A binder for this site on a Sel1 repeat family protein from Campylobacter concisus has to suit two kinds of chemistry at once. The target's helices and loops expose aromatic and aliphatic side chains, which are favorable to bury, right beside arginines and glutamates, which are costly to strip of water unless they get a polar partner.

Target sequence: MALANFIQEELGDEVQSFAINNTLCNKKYAPGCYNVGWMIERTGGDIGEMMEYYERSCKLGYVGGCARAAWLYEGNFNENRYEQVKKDAKKAKQMRKKACELGDKQSC

Starting nanobody (VHH): QVQLQESGGGLVQAGGSLRLSCAASRSGSRLYDANWYRQPPGMQRELVATITYRDSTNYADSVKGRFTISRDRARNTVYLQMNSLKPEDTGVYYCNADARDSDEGFYHWYWGQGTQVTVSS

This is the structural model for those sequences.
């Protein structure tokens, strides 16, 4: 709750557009799914939901979702940010491969 | 499109200090979370430090106590203060930061071009 209020004060329209981005995501607009995951991450929301939205954005073809999911599955400093994202090197590699195919050269 | 520019690299003797800066090319493209990576010669790029939008920080074990990541919100700039530098700190340092593209309204992670840090014995 307090983190969500901070994000609203700093983000303004993005917090107000959570419902809009979720609607876009439900209509299979991949960047909408990414933005929902982004908002969940910044507000300290449910980790499982966060990962589901990032992975959905990846499946729908948004490179940002693939790269972010991979980064989180790689376990980069997870203990202080994402305690519930279990490191999964196999999923991370799969997500990096998809990101590379979608144009993220850093994932190649 | 947001572009990140690193600066502050160079040649320094062991034991010396450098401060790296990472700034967005467009004013108003606020940086949220940010990372510093480095790529030592002939090796894979590795994560060095992270800072969240709320200024929570984390570091690789190899740099804890010597490096400090920070930000100046007014200047929209992220820094890496590197003290007690060692030859093994040599490499290209990359800024990686999360920003919003004001034209598209979507968040994206951007990379800088890199800045060389060389620590001589």
């Amino acid at each position: 709750m307090a983190l969500a209020n901070f994000i609203q004060e700093e983000l303004g329209d993005e917090v107000q557009s959570f419902a809009i981005n979720n609607t876009l995501c439900n209509k299979k607009y991949a960047p909408g799914c990414y933005n929902v995951g982004w908002m969940i991450e910044r507000t300290g929301g449910d980790i499982g939901e966060m990962m589901e939205y990032y992975e959905r954005s990846c499946k729908l073809g948004y490179v940002g979702g693939c790269a972010r999911a991979a980064w989180l599955y790689e376990g980069n400093f997870n203990e202080n940010r994402y305690e519930q994202v279990k490191k999964d090197a196999k999923k991370a590699k799969q997500m990096r491969k998809k990101a590379c195919e979608l144009g993220d050269k850093q994932s190649c | 499109q947001v572009q990140l520019q690193e600066s502050g690299g160079g040649l320094v003797q062991a034991g010396g200090s450098l401060r790296l800066s990472c700034a967005a090319s467009r004013s108003g493209s606020r940086l949220y979370d940010a990372n510093w990576y480095r790529q030592p010669p002939g090796m894979q790029r590795e994560l060095v430090a992270t800072i969240t939008y709320r200024d929570s920080t984390n570091y690789a074990d190899s740099v804890k106590g010597r490096f400090t990541i920070s930000r100046d919100r007014a200047r929209n700039t992220v820094y890496l203060q590197m003290n007690s530098l060692k030859p093994e700190d040599t490499g290209v340092y990359y800024c990686n930061a999360d920003a919003r593209d004001s034209d598209e309204g979507f968040y994206h992670w951007y990379w800088g071009q890199g800045t060389q840090v060389t620590v001589s014995s």

Every structure and outcome here is computed, with no measured affinity behind it. Residues are numbered sequentially along each chain, not by an antibody scheme. Each step changes the parent, the best design up to that point.

## Step 1: Tyr107 in CDR3

The change p.Tyr107Val brings a large predicted loss. Tyr107 rests against target Asn35 and Trp38, and its backbone hydrogen-bonds to target Tyr62. Valine keeps only the Trp38 contact, and binder Gly105 loses its backbone bond to target Asn35. A short, branched side chain seems unable to seat the loop.

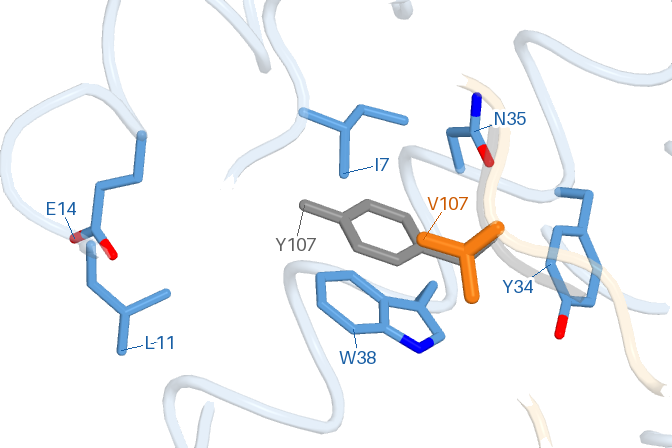
p.Tyr107Val near target Tyr34, Asn35 and Trp38, with the old side chain gray, the new one orange and target residues blue. These views use one predicted model apiece and draw its polar contacts as dashes; the text counts only contacts that most of the models share.

## Step 2: Tyr53 in CDR2

With p.Tyr53His, predicted binding is about the same. The tyrosine only grazes target Phe6 and Glu10, while histidine meets target Leu11 and Arg42 and hydrogen-bonds to the Arg42 backbone. Binder Leu47 leaves target Asn76, perhaps cancelling any benefit. The parent stays.

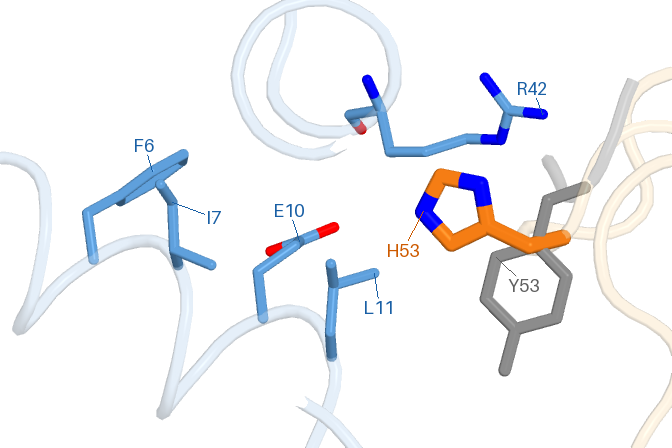
p.Tyr53His beside target Phe6, Glu10, Leu11 and Arg42.

## Step 3: Along CDR3

The combination p.Arg100Phe/p.Ser102Leu/p.Tyr107Phe/p.Trp109Phe gives a predicted gain and becomes the parent. Arg100 and Ser102 had no steady partners; Phe100 now covers target Glu10 and Leu11, while Leu102 just brushes Glu10. Phe107 keeps target Trp38 and adds Leu11 and Tyr34, with backbone bonds to target Asn35 and Tyr62. Phe109 extends from target Arg68 to Ala67 and Trp71.

The pose shifts, bringing framework Tyr37 and Arg45 to target Asn76. Broader nonpolar burial is a plausible cause of the gain, but no single change can claim it.

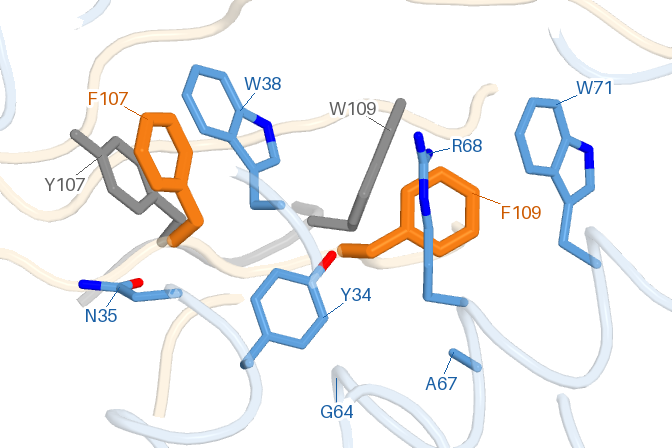
p.Tyr107Phe/p.Trp109Phe among target Tyr34, Trp38, Ala67, Arg68 and Trp71.

## Step 4: Phe106 in CDR3

Predicted affinity is far lower with p.Phe106Leu. The parent's ring lies on target Leu24, Pro31 and Asn35, and the leucine variant yields no reliable model of the complex. Leucine is also hydrophobic, so the ring's size and flatness probably matter.

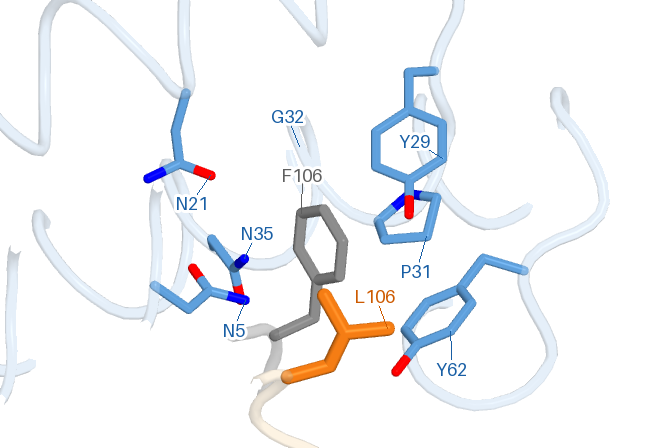
p.Phe106Leu near target Tyr29, Pro31 and Asn35.

## Step 5: Asp33 and Tyr110

For p.Asp33Tyr/p.Tyr110Val, the predicted effect is strongly negative. Asp33 in CDR1 forms salt bridges with target Arg42 and Arg81; tyrosine leans on target Trp38 and Arg42 but cannot balance the arginines' charge. The binder shifts, and its Tyr37 lets go of target Trp71 and Asn76. Position 110 has no steady contact either way, making the lost charge the likelier cause, though it is not isolated.

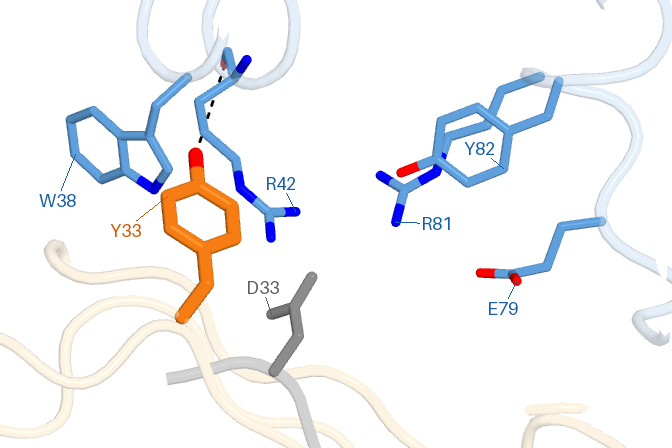
p.Asp33Tyr facing target Trp38, Arg42 and Arg81.

## Step 6: Arg30 and Phe109

A large predicted loss follows p.Arg30Tyr/p.Phe109Ser. In the parent, Arg30 of CDR1 pairs with target Glu10, and Phe109 covers target Ala67, Arg68 and Trp71. The variant gives up a charge and a ring together and cannot be placed with confidence, so either could be responsible.

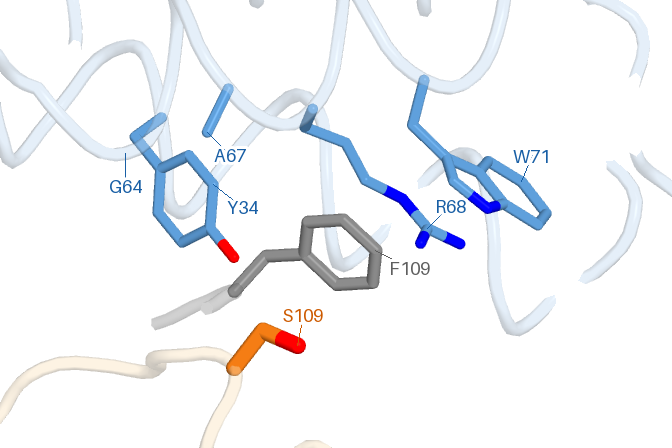
p.Phe109Ser near target Ala67, Arg68 and Trp71.

## Step 7: Thr52 in CDR2

Predicted binding is stronger with p.Thr52Leu, which is carried forward. Threonine scarcely reaches target Glu79, whereas the longer leucine settles against it. Glutamate has methylene groups beneath its charge, and these may give leucine a nonpolar surface to rest on.

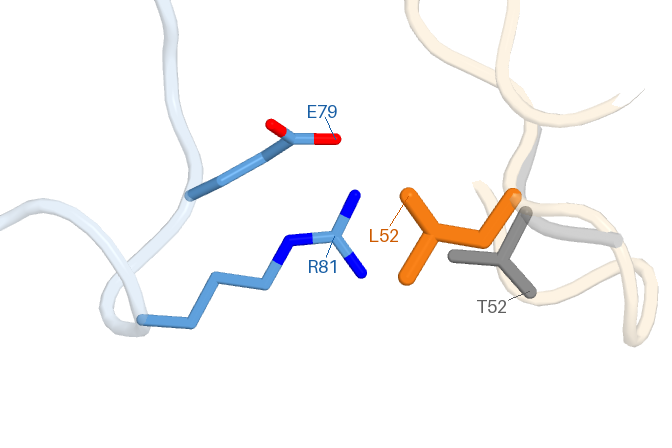
p.Thr52Leu beside target Glu79 and Arg81.

## Step 8: Arg54 in CDR2

The change p.Arg54Leu lowers predicted affinity. Arginine skims target Ala2, Leu3 and Phe6, while leucine finds no lasting partner. Binder Tyr32 also leaves target Phe6, and Phe100 leaves target Glu10 and Leu11, so the cost may lie in loosening the neighbors.

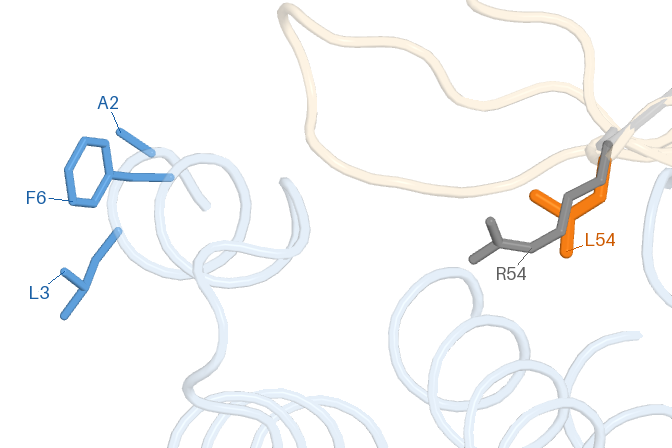
p.Arg54Leu near target Ala2, Leu3 and Phe6.

## Step 9: Phe100 and Phe109

Restoring two starting residues with p.Phe100Arg/p.Phe109Trp has a negative predicted effect. Arg100 gives up the packing on target Glu10 and Leu11. Trp109 keeps target Arg68 and hydrogen-bonds to target Tyr34, but loses Ala67 and Trp71 as the pose moves. At least one of these phenylalanines appears useful, though the step cannot say which.

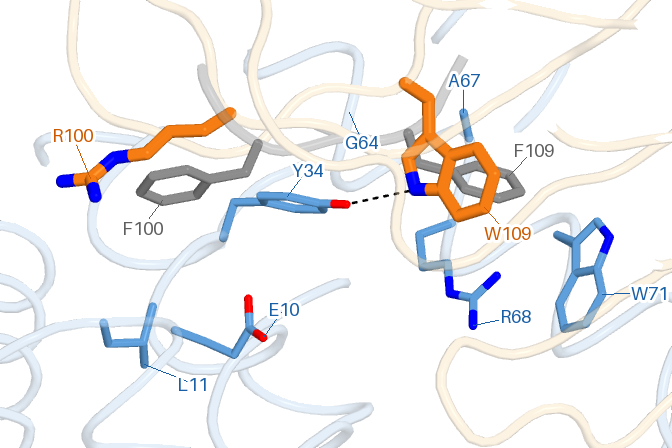
p.Phe100Arg/p.Phe109Trp with target Glu10, Leu11, Tyr34, Arg68 and Trp71.

## Step 10: Binder Asn35 and Arg54

With p.Asn35Tyr/p.Arg54Gly, predicted binding is much weaker, and no dependable pose emerges. Both original residues make only glancing contact, the binder's Asn35 in CDR1 with target Trp71, and Arg54 with target Ala2, Leu3 and Phe6. Tyrosine might crowd the interface or glycine might slacken CDR2, but the contacts do not settle it.

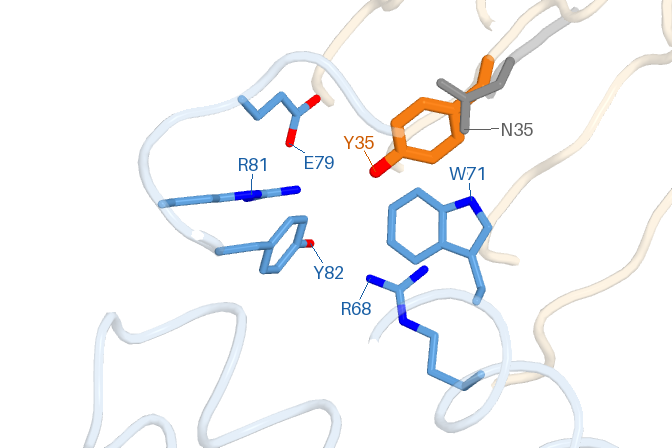
Binder p.Asn35Tyr near target Arg68, Trp71 and Glu79.

## Step 11: Tyr53 again

The change p.Tyr53Met leaves predicted affinity essentially level, and the parent stays. Methionine lies against target Phe6 as tyrosine does, though binder Leu47 slips from target Asn78 and Phe106 from target Asn35. Taken with step 2, this suggests a tolerant position.

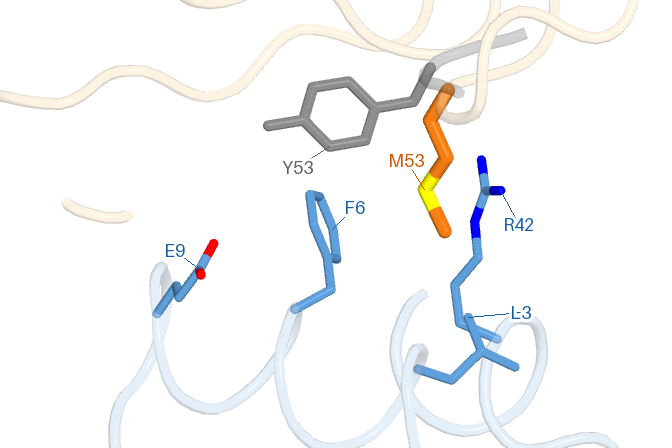
p.Tyr53Met beside target Leu3, Phe6 and Glu9.

## Step 12: Phe107 in CDR3

The predicted loss from p.Phe107Val is large. Phenylalanine spans target Glu10, Leu11, Tyr34 and Trp38, whereas the valine design has no trustworthy placement. As in step 1, valine is probably too small to bridge these residues.

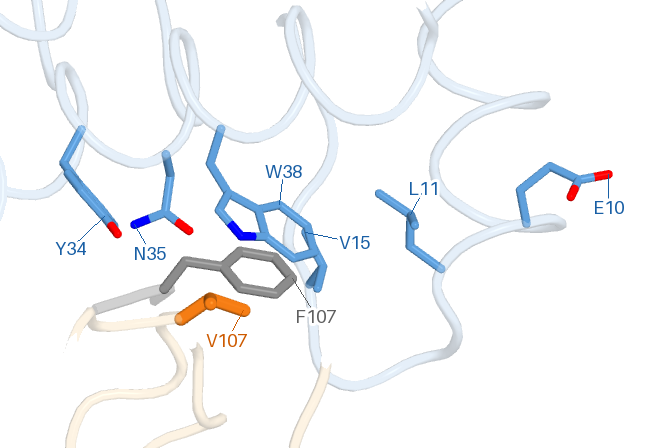
p.Phe107Val among target Glu10, Leu11, Tyr34 and Trp38.

## Step 13: Glu104 in CDR3

Predicted affinity is higher with p.Glu104Thr, making this the new parent. Neither side chain holds a steady contact, although binder Arg30 now nestles against target Glu10 and Arg54 against target Phe6. The effect looks indirect, perhaps through loop shape or reduced negative charge.

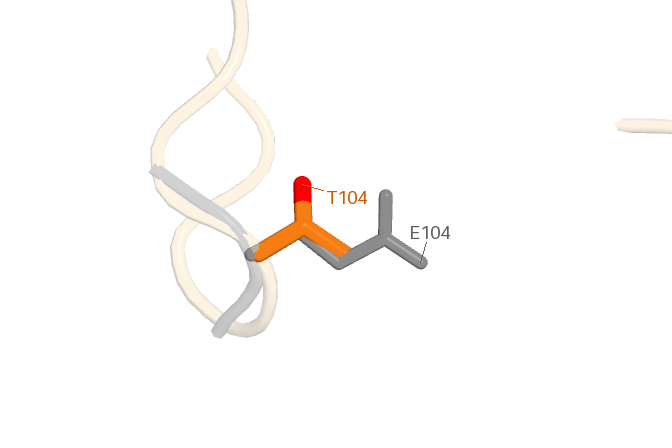
p.Glu104Thr, with no target residue close enough to draw.

## Step 14: Phe107 again

For p.Phe107Leu, predicted binding is far weaker. Leucine preserves the packing on target Tyr34 and Trp38 and the backbone bonds to target Asn35 and Tyr62, but no longer reaches Glu10 or Leu11. Binder Arg30 switches from target Glu10 to Glu14, and binder Tyr32 loses its hydrogen bond to Glu10. The ring's reach seems to keep CDR1 aligned too.

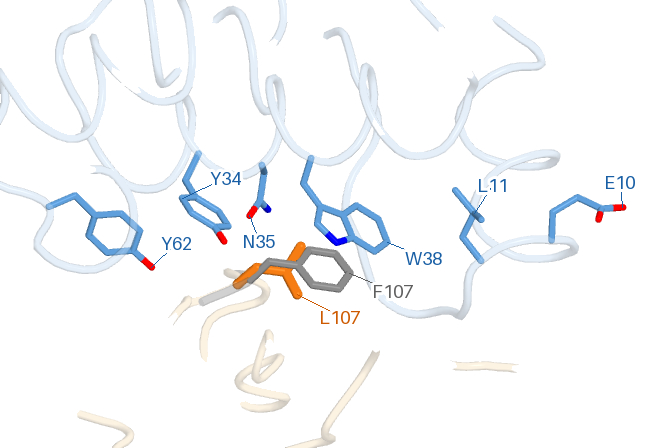
p.Phe107Leu among target Glu10, Leu11, Tyr34, Trp38 and Tyr62.

## Step 15: Arg54 and Phe107

The pair p.Arg54Asn/p.Phe107Leu produces a predicted loss. Asn54 trades arginine's packing on target Phe6 for a faint touch on target Glu10. Leu107 again misses target Glu10 and Leu11, and CDR1 rearranges similarly. The loss is milder than with Leu107 alone, so asparagine may compensate somewhat, possibly through the hydrogen bond that binder Asp98 gains to target Trp38.

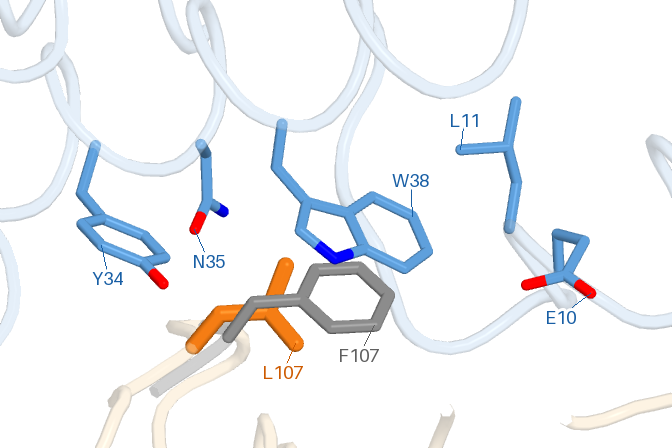
p.Phe107Leu near target Leu11, Tyr34 and Trp38.

## Step 16: Across CDR1 and CDR3

The predicted effect of p.Asn35Ile/p.Asp98Trp/p.Phe106Tyr/p.Phe107Tyr is sharply negative. Ile35 firms up contact with target Trp71, and Trp98 lies against target Trp38, Arg68 and Trp71, but the salt bridges from Asp98 to target Arg42 and Arg68 vanish. Tyr106 loses target Leu24 and Tyr29, while Tyr107 loses target Glu10, Leu11 and Tyr34 packing. The pose shifts, and the cost cannot be pinned on one change.

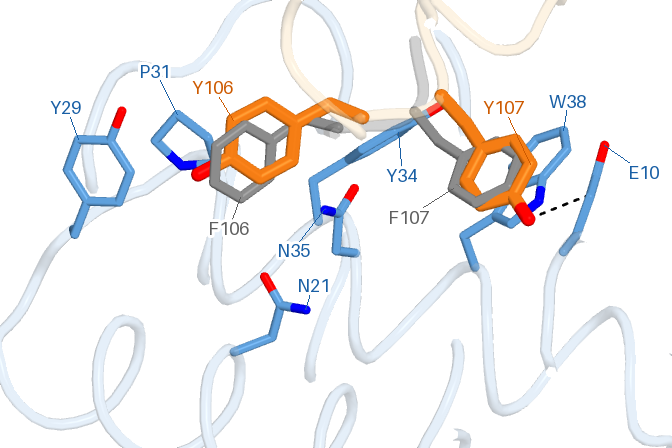
p.Phe106Tyr/p.Phe107Tyr near target Tyr29, Pro31, Tyr34 and Trp38.

## Step 17: Asp98 in CDR3

Predicted affinity is much lower with p.Asp98Glu, and the modelled pose becomes uncertain. Aspartate pairs with target Arg42 and Arg68, despite the nearby like charge of target Glu41. Glutamate has the same charge and one more methylene, so the exact position of the carboxylate probably counts.

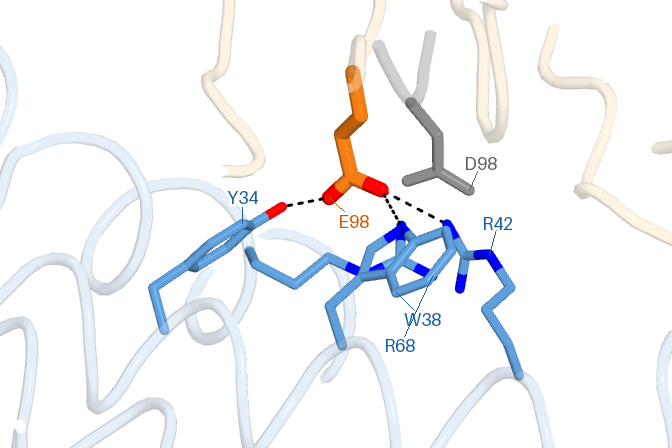
p.Asp98Glu near target Trp38, Arg42 and Arg68.

## Step 18: Asp98 again

On its own, p.Asp98Trp causes a large predicted loss. Tryptophan presses against target Tyr34, Ala67 and Arg68 and hydrogen-bonds to target Tyr34 and the Gly64 backbone. However, this position's salt bridges are gone, the binder moves, and its Tyr32 leaves target Glu10. New packing apparently cannot replace a compact, well-placed acid.

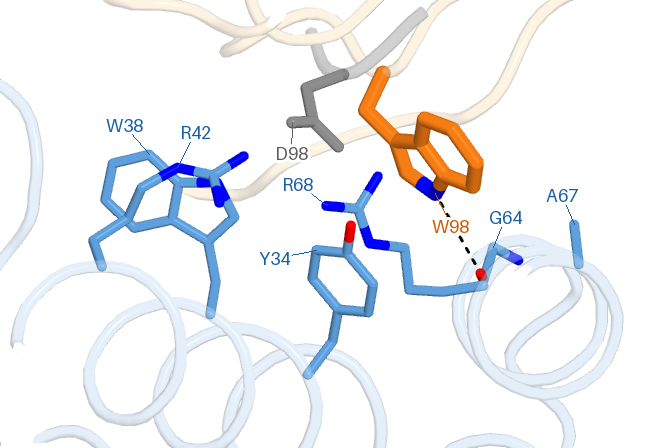
p.Asp98Trp among target Tyr34, Arg42, Gly64, Ala67 and Arg68.

## Step 19: Ala99 and His108

With p.Ala99Ile/p.His108Thr, predicted binding is stronger, and both CDR3 changes are kept. Position 99 has no steady contact before or after. Thr108 stays against target Tyr62 but drops histidine's hydrogen bond to it. The contacts do not explain the gain; two β-branched residues might stiffen the loop, but neither is tested alone.

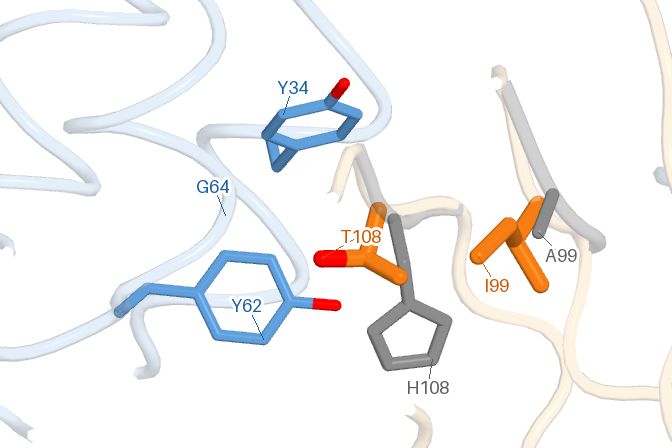
p.Ala99Ile/p.His108Thr near target Tyr34, Tyr62 and Gly64.

## The resulting design

The best design overall comes from step 19 and accumulates the changes of steps 3, 7, 13 and 19. Its predicted binding is far stronger than the starting nanobody's, and its interface is modelled with confidence.

Final sequence: QVQLQESGGGLVQAGGSLRLSCAASRSGSRLYDANWYRQPPGMQRELVATILYRDSTNYADSVKGRFTISRDRARNTVYLQMNSLKPEDTGVYYCNADIFDLDTGFFTFYWGQGTQVTVSS

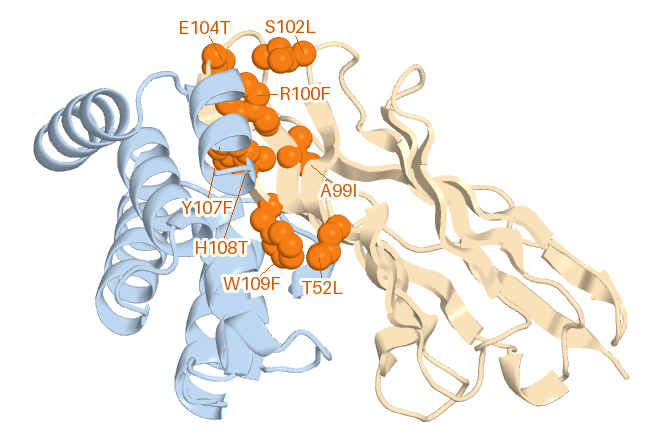
The whole final complex, with the target pale blue, the binder pale orange and side chains that differ from the start as orange spheres.

## What this target wants

The predictions favor an aromatic CDR3. Binder Phe107 spans target Glu10, Leu11, Tyr34 and Trp38, and Phe106 covers target Leu24, Tyr29 and Pro31. Phe100 on target Glu10 and Leu11, and Phe109 on target Ala67, Arg68 and Trp71, are supported only through combined changes.

Around these rings, the predictions favor matched charges, most clearly binder Asp98 against target Arg42 and Arg68. Binder Asp33 against target Arg42 and Arg81, and Arg30 against target Glu10, also look worth keeping, though neither is changed alone. Framework Tyr37, Arg45 and Leu47 hold the target's loop from Asn76 to Asn78 but go untested.

At the margins, leucine is preferred to threonine at binder position 52, threonine to glutamate at 104, and Ile99 with Thr108 to the original pair, while position 53 accepts tyrosine, histidine or methionine. The predictions argue against smaller aliphatic side chains at 106 and 107, leucine at 54, and a longer acid or a bulky ring at 98.